# A minibinder against a DUF433 domain-containing protein

The target is a DUF433 domain-containing protein from the Terrabacteria group.

Target sequence: MPRSVPVSVRLKAETYRLARELARRTSRPLSAIVSELAEEAFRMRRHPGIAFAGPPGDRRARVEGTGLDVWEVIAVYRACREDIDRTRRVLEHVTPRQIEAALRYCRAYPEEIDALVAENERSREEWERLYPHLAPLSG

Starting binder sequence: MSLLERFARAVLAEIRDVIRSELAEKLERYVASGGGVSEEEIREIEEDLRVYAFALPRFRRLYEEAAR

Here is the predicted structure of the unmutated complex.
């Protein structure tokens, strides 16, 4: 049940110019750009260790310092049967606290993360049909 | 050059920063030797890369490119 609340804001001229350019380059409304950035900022305040990266319109929550998006850490975690020790054998550079931050973010925004994981699973199933030699990765 | 060797080279060249340093070292030795590591080490490399490819589309894309 999506609901949004309209608000009016004043933007400094430079902020407006940058947002307008992003809106133009991505063919997205200015309001969508501002709304996206505001949401990211509040999520970052609530979730230490989580940042946002990627091109405009395709922004993803990322675990800072890991080179990985939150959904990617979750995908590996689930592929490792939700076992932190197994996960760390694959993602050795990711600390337990960073995995926990990704898990907390996923619990707060499950629809976002589950959608990305599900999209990835569908893509993987197609890939496995094309390249069956590598396909049986899970036990 | 085997498919696995081409895939390993692509991973090292393009997404090295995503994999752990121990795997990067295994891939470097594997590539430097022209695939002349033990069969056990080859299986370990395959298993490690399979987990990444299972979970992460950036690895699957590189595998597809290597397979062409």
């Amino acid at each position: 049940m999506p609901r949004s609340v309209p608000v009016s804001v004043r933007l400094k001229a430079e902020t407006y110019r940058l947002a307008r350019e992003l809106a133009r380059r991505t063919s997205r409304p200015l309001s969508a750009i501002v709304s996206e950035l505001a949401e990211e900022a509040f999520r970052m305040r609530r979730h230490p260790g989580i940042a946002f990266a990627g091109p405009p319109g395709d922004r993803r929550a990322r675990v800072e310092g890991t080179g990985l998006d939150v959904w990617e850490v979750i995908a590996v975690y689930r592929a490792c049967r939700e076992d932190i020790d197994r996960t760390r054998r694959v993602l050795e550079h990711v600390t337990p606290r960073q995995i926990e931050a990704a898990l907390r973010y996923c619990r707060a925004y499950p629809e976002e993360i589950d959608a990305l994981v599900a999209e990835n699973e569908r893509s993987r199933e197609e890939w496995e049909r094309l390249y069956p030699h590598l396909a049986p990765l899970s036990g | 050059m085997s498919l696995l060797e081409r895939f390993a080279r692509a991973v090292l060249a393009e997404i090295r920063d995503v994999i752990r340093s121990e795997l990067a070292e295994k891939l470097e030795r594997y590539v430097a030797s022209g695939g002349g590591v033990s069969e056990e080490e080859i299986r370990e490399i395959e298993e490690d890369l399979r987990v990444y490819a299972f979970a992460l589309p950036r690895f699957r894309r590189l595998y597809e490119e290597a397979a062409r």

All structures and binding effects described here are computed, and none is measured.

## Contacts around Glu92 and Trp127

With binder Glu22 mutated to Leu, the first candidate is predicted to hold the target far less firmly. Glu22, in helix 2, only grazes target Glu92, yet with leucine the model cannot place the binder reliably. So faint a contact does not explain the loss. The starting design stays.

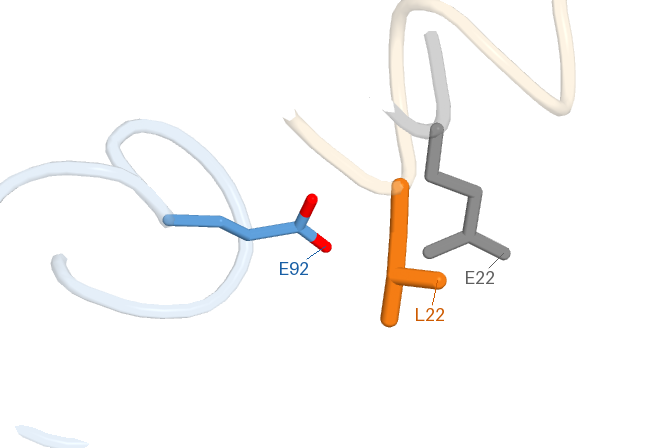
Binder Glu22 to Leu near target Glu92, with the old side chain in gray, the new one in orange and target residues in blue. Throughout, dashed lines are the polar contacts of just the one model drawn; only those that persist from model to model count as bonds in the text.

The next candidate combines Glu22 to Gln with Tyr63 to Lys, and its predicted affinity falls sharply, leaving no dependable binding mode. Tyr63, in binder helix 4, lies against target Trp127, Tyr131 and Leu134. Lysine probably makes a poor substitute for a ring among these aromatic and greasy groups, though position 22 may contribute too.

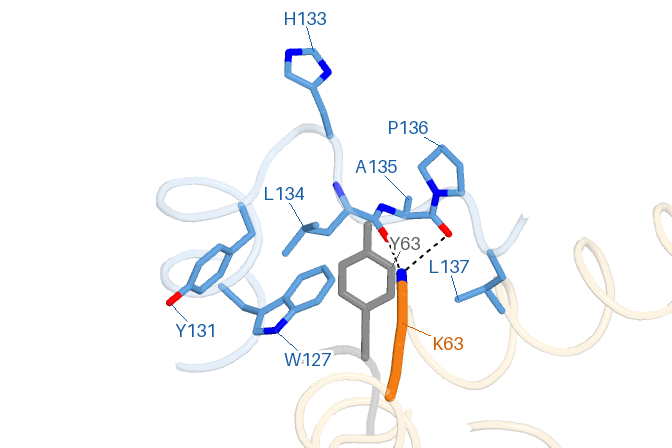
Binder Tyr63 to Lys beside target Trp127, Tyr131 and Leu134.

The computed effect of Arg60 to Leu with Ala67 to Gln is strongly detrimental. Binder Arg60 hydrogen-bonds to target Asn120 and, through backbone, to Trp127, while resting against Arg124 and Trp127. Ala67 touches target Tyr131. The new complex is too uncertain to read, but leucine's inability to form side-chain hydrogen bonds is a plausible cause.

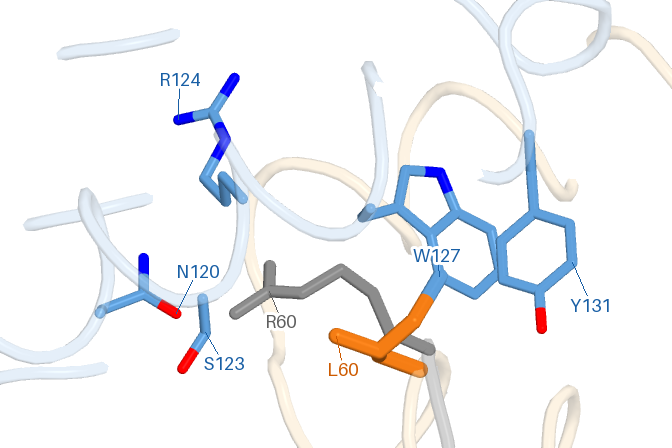
Binder Arg60 to Leu among target Asn120, Ser123, Arg124 and Trp127.

## The surfaces at Leu68 and Val90

Binding is modelled for Val18 to Ile with Val51 to Phe, which together help greatly. In binder helix 1, Val18 scarcely reaches target Leu68 and His93, whereas isoleucine settles against Leu68. In helix 3, phenylalanine keeps valine's contact with target Val90 and extends to Ala79 and Cys80. Both larger side chains appear to cover more nonpolar surface, and their shares cannot be separated. Both mutations are carried forward in what is now the best design so far.

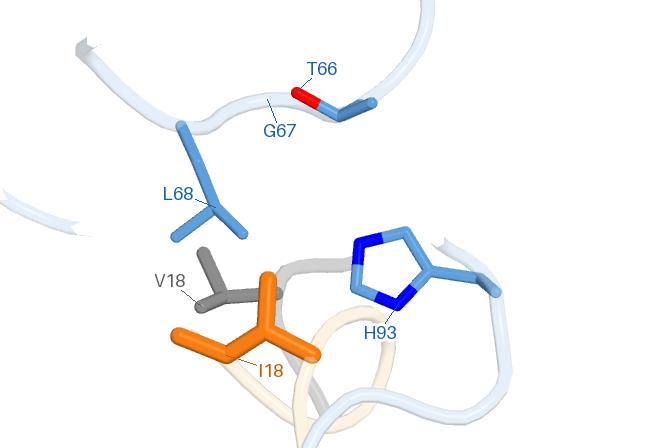
Binder Val18 to Ile near target Leu68 and His93.

With Tyr52 to Phe and Glu64 to Gln, the binder is expected to hold the target less firmly. Phe52 still touches target Val90, but lacks the hydroxyl that bonds to its backbone. Gln64 keeps glutamate's contacts with target Trp127 and Tyr131, and target Val76 passes from binder Ala55 to Phe51. The missing hydrogen bond is the likeliest cost, although the lost charge may also matter. Neither mutation is kept.

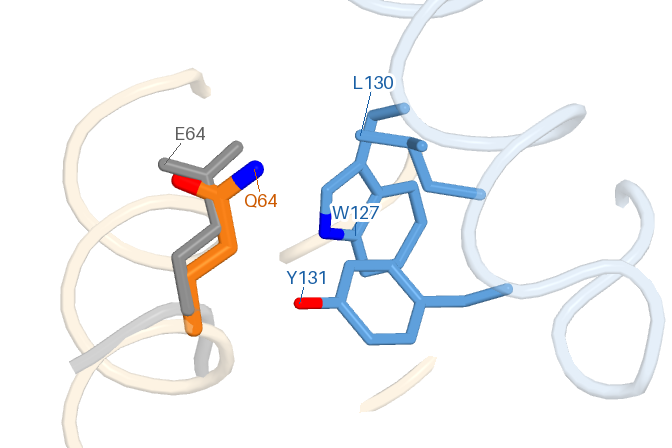
Binder Glu64 to Gln beside target Trp127 and Tyr131.

When the binder is modified by Ile18 to Asp alone, its predicted affinity drops steeply and its position on the target becomes uncertain. Isoleucine offers target Leu68 a hydrocarbon surface. Aspartate would bring a charge that is costly to remove from water, which suggests that this site needs a nonpolar partner.

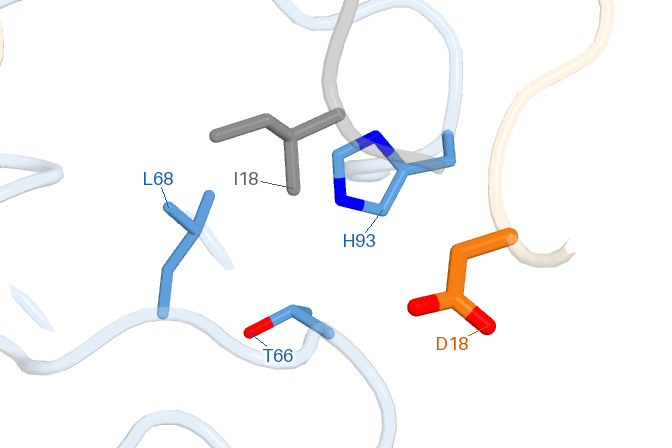
Binder Ile18 to Asp near target Thr66, Leu68 and His93, overlaid on the earlier design.

## Helix 4 and the middle of the interface

The predicted effect of Arg60 to Tyr with Glu64 to Met is very unfavorable, and no credible complex emerges. The original binder residues both lie against target Trp127, with Arg60 also bonding to Asn120 and Glu64 touching Tyr131. Tyrosine can donate a hydrogen bond, but its rigid ring may be unable to follow arginine's path.

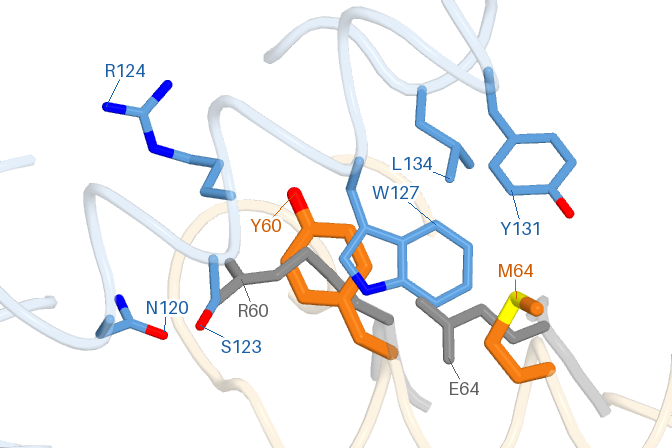
Binder Arg60 to Tyr and Glu64 to Met near target Asn120, Trp127 and Tyr131.

Binding is computed for Arg60 to Tyr again, now with Glu64 to Phe, and the pair hurts it badly. Rings might seem natural partners for target Trp127 and Tyr131, yet the binder again finds no settled position. Tyr60 is the common suspect, although both candidates also give up Glu64.

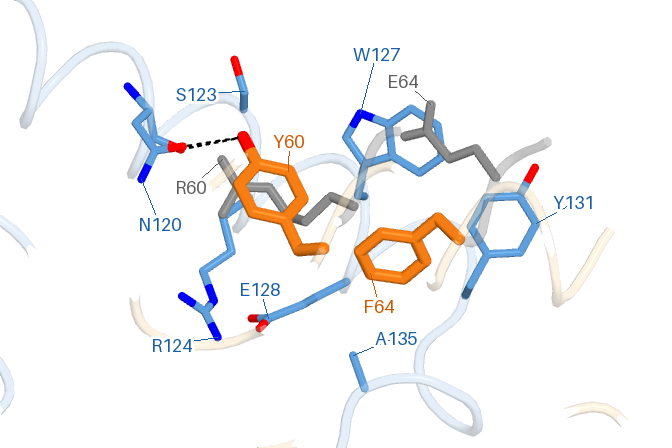
Binder Arg60 to Tyr and Glu64 to Phe near target Arg124, Trp127 and Tyr131.

With Ile18 to Gly and Phe51 to Tyr, the modelled hold on the target is much weaker, and the arrangement is unresolved. Glycine removes the side chain that meets target Leu68 and may loosen helix 1. Tyrosine adds a hydroxyl to a ring surrounded by target Ala79, Cys80 and Val90, where it may lack a partner. Either could account for the loss.

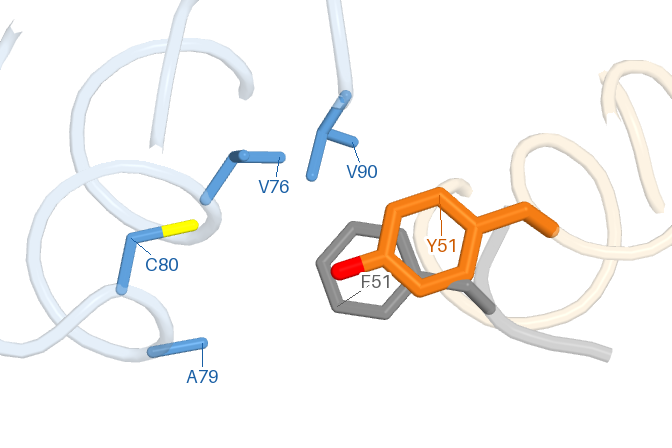
Binder Phe51 to Tyr among target Val76, Ala79, Cys80 and Val90.

Through Arg50 to Glu and Leu56 to Glu the binder gains negative charge, and its predicted affinity plunges. Binder Arg50 leans on target Leu134, while Leu56, in the loop before helix 4, meets target Glu72 and Val76. No trustworthy structure shows the new contacts, but a glutamate at 56 could be repelled by Glu72 and would suit Val76 poorly.

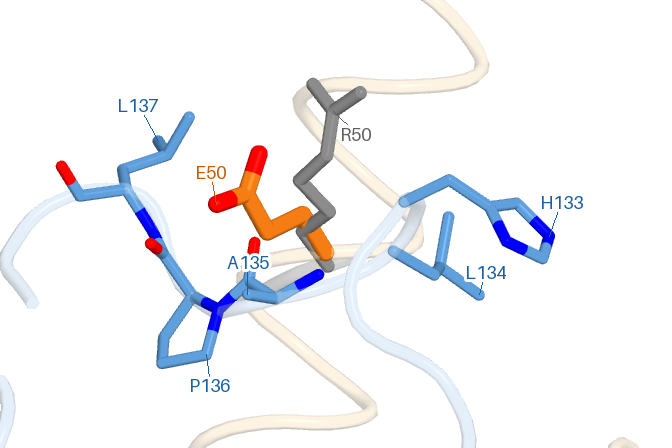
Binder Arg50 to Glu near target Leu134, overlaid on the earlier design.

The effect of Leu56 to Phe with Arg58 to Phe is predicted to be severely detrimental, with no reliable placement of the binder. Arg58 forms a salt bridge with target Glu72 and a hydrogen bond to the backbone of Gly67, despite the like charge of target Arg62 nearby. Phenylalanine can do neither, and a ring at 56 may also crowd Glu72 and Val76.

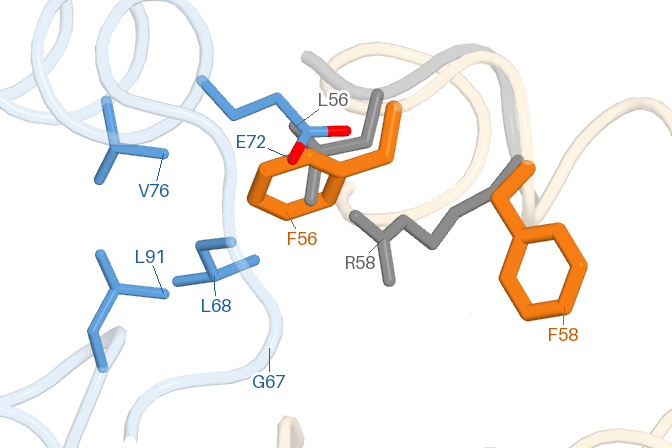
Binder Leu56 to Phe and Arg58 to Phe near target Gly67, Glu72 and Val76.

Binding is evaluated for Arg50 to Met with Arg60 to Lys, which are predicted to harm it greatly. Met50 still touches target Leu134. Lys60 keeps the bond to Asn120 and lies against Ser123 and Trp127, but loses the Arg124 contact and the backbone bond to Trp127. Binder Phe54 shifts from target Ala79 toward Trp127, Glu128 and Leu134, while Ala55 leaves target Val76 and Glu64 leaves Tyr131. Positive charge alone seems insufficient at 60, though Met50 may share the blame. The design with Ile18 and Phe51 remains the best so far.

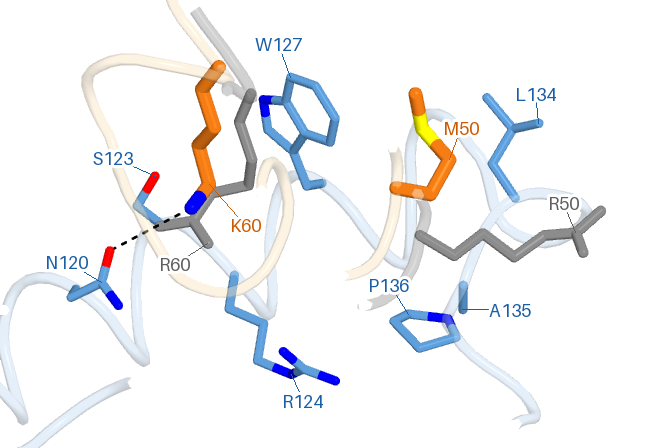
Binder Arg60 to Lys and Arg50 to Met near target Asn120, Trp127 and Leu134.

## Helix 3 and the surface around Ala79

With Arg20 to Pro and Phe54 to Ser, the binder is predicted to hold the target more firmly. Pro20, in a loop, retains the contact with target Glu92 and adds Val90, perhaps stiffening the loop too. Ser54 gives up phenylalanine's contacts with target Ala79, Arg124 and Pro136 and hydrogen-bonds to Glu128. Elsewhere, binder Arg60 gains a bond to target Ser123 and binder Glu46 reaches Leu134, while Ala55 loses Val76. The credit belongs to the pair, and both are carried forward.

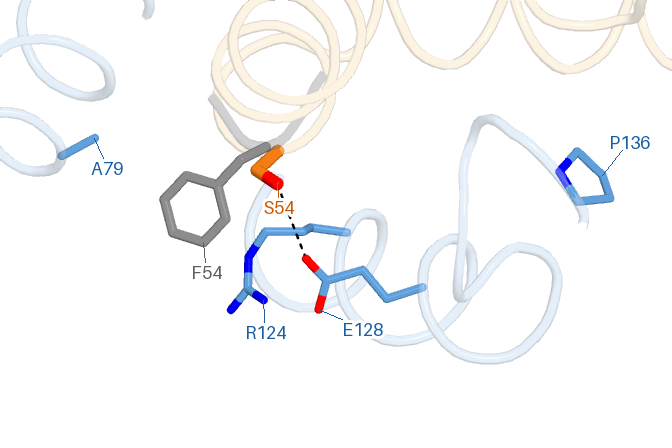
Binder Phe54 to Ser among target Ala79, Arg124, Glu128 and Pro136.

The single mutation Ala55 to Tyr follows, and the computed affinity rises. Binder Ala55 contributes a backbone hydrogen bond to target Asn120, whereas tyrosine lays its ring against Ala75 and Ala79, whose small side chains presumably leave room for it. This seems to outweigh losing that bond, binder Leu56's contact with Val76 and Arg60's bond to the Asn120 backbone. This candidate becomes the best design so far.

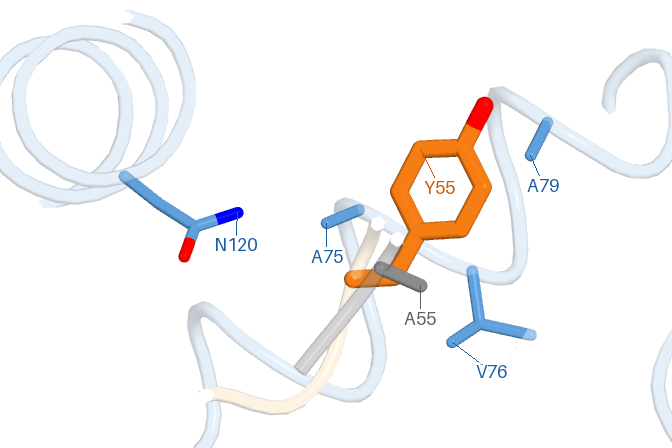
Binder Ala55 to Tyr near target Ala75, Val76, Ala79 and Asn120.

The modelled effect of Ser54 to Tyr with Tyr55 to Leu is detrimental. Ser54 by now only brushes target Asn120, Arg124 and Glu128, and tyrosine there rests on Arg124. Leu55 meets Val76 and Ala79 and regains the backbone bond to Asn120, but leaves Ala75. Binder Phe51 also loses target Ala79, and Glu46 loses Ala135. The ring appears more useful at 55 than at 54.

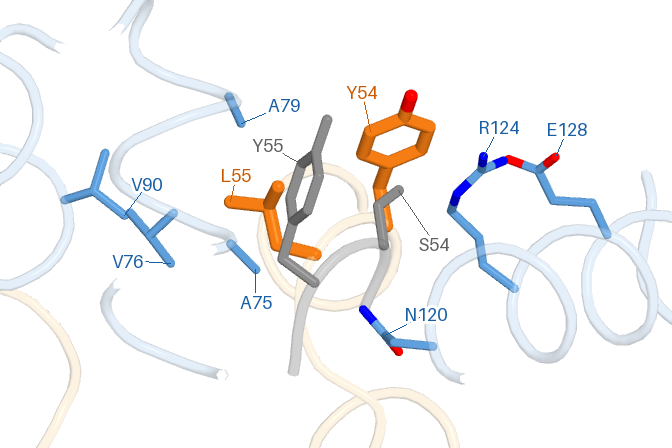
Binder Tyr55 to Leu and Ser54 to Tyr near target Ala75, Val76, Ala79 and Arg124.

Binding is predicted for Phe51 to His with Pro57 to Gln, which together hurt it. Phe51 covers target Val76, Ala79 and Val90, but the more polar histidine makes no lasting contact. Gln57 trades proline's contact with target Trp71 for a backbone bond to Asn120. Binder Tyr55 spreads to Val76 and Val90, and Ile18 reaches Gly67, while Pro20 loses Val90. These shifts apparently do not repay the lost nonpolar contacts.

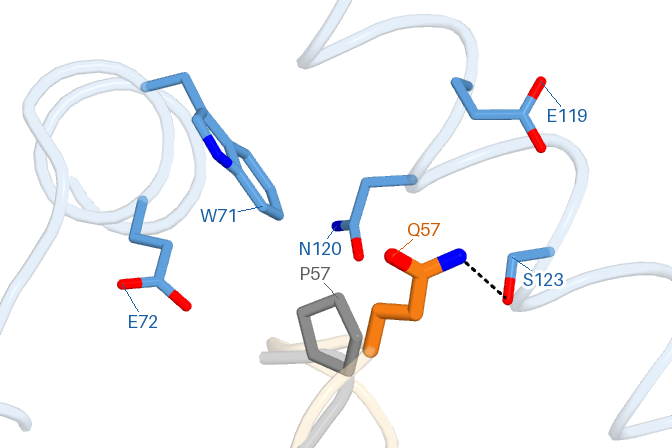
Binder Pro57 to Gln near target Trp71 and Asn120.

With Phe51 to Arg alone, the binder is expected to hold the target far less firmly. Arginine finds no stable partner on the target. Binder Tyr55 again extends to target Val76 and Val90, while Pro20 loses Val90 and Glu46 loses Ala135. This isolated change shows that position 51 matters in the model, probably because a charged group cannot replace a ring on this nonpolar patch.

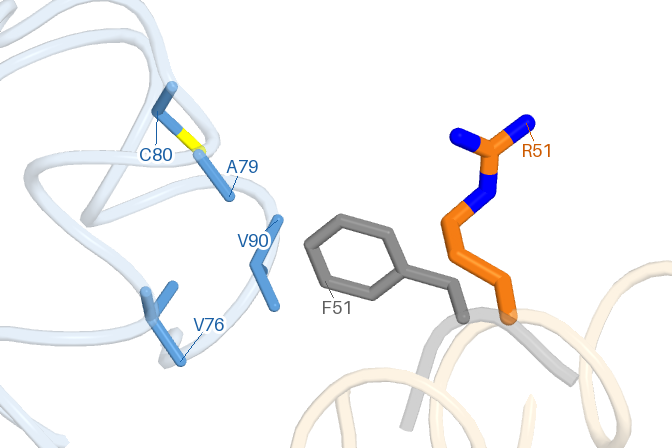
Binder Phe51 to Arg among target Val76, Ala79, Cys80 and Val90.

When the binder is modified by Arg50 to Ile and Ser54 to Asn, its predicted affinity holds roughly steady. Ile50 touches target Leu134 just as arginine does, suggesting that a positive charge is not essential there. Asn54 rests on target Arg124, and binder Pro57 gains contact with Asn120. With no clear advantage, neither mutation is kept.

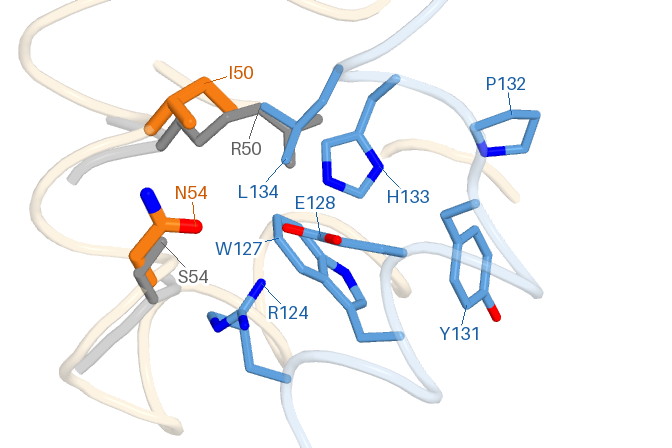
Binder Arg50 to Ile and Ser54 to Asn near target Arg124, Glu128 and Leu134.

## The interface as a whole

The best design overall carries Val18 to Ile, Arg20 to Pro, Val51 to Phe, Phe54 to Ser and Ala55 to Tyr. Its interface is modelled with confidence, and it is predicted to bind far better than the start.

Final binder sequence: MSLLERFARAVLAEIRDIIPSELAEKLERYVASGGGVSEEEIREIEEDLRFYASYLPRFRRLYEEAAR

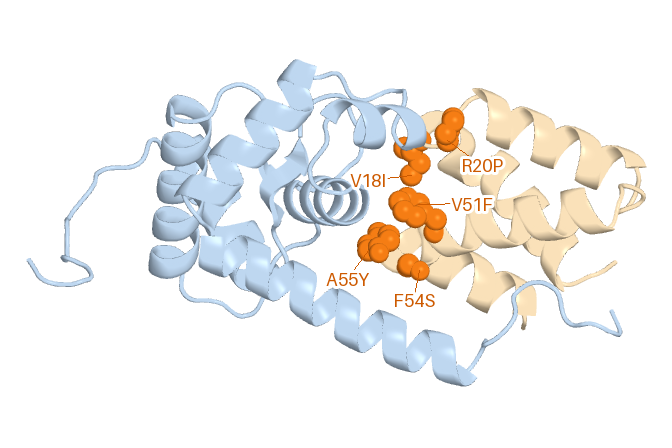
The final complex, with the target in pale blue, the binder in pale orange and side chains that differ from the start as orange spheres.

The predictions favor nonpolar cover for the target's hydrophobic patches: binder Ile18 on Leu68, Phe51 across Val76, Ala79 and Val90, and the Tyr55 ring over Ala75 and Ala79. Pro20 beside Val90 and Glu92 is favored together with a small polar residue at 54. Position 50 appears to accept isoleucine as well as arginine against target Leu134.

They also favor keeping the binder's polar anchors, though these are only ever changed in pairs of mutations: Tyr52 bonding to the target's Val90 backbone, Arg58 to Glu72 and Gly67, and Arg60 to Asn120 and Ser123. Binder Leu56 and Pro57 sit by target Glu72 and Trp71, while Tyr63 and Glu64 cover Trp127 and Tyr131.

The clearest things to avoid are aspartate at binder position 18 and arginine at 51, both charges on nonpolar surfaces, and leucine in place of Glu22, for reasons the contacts do not reveal. Every candidate that replaces Arg60, even with lysine, is also predicted to bind far more weakly.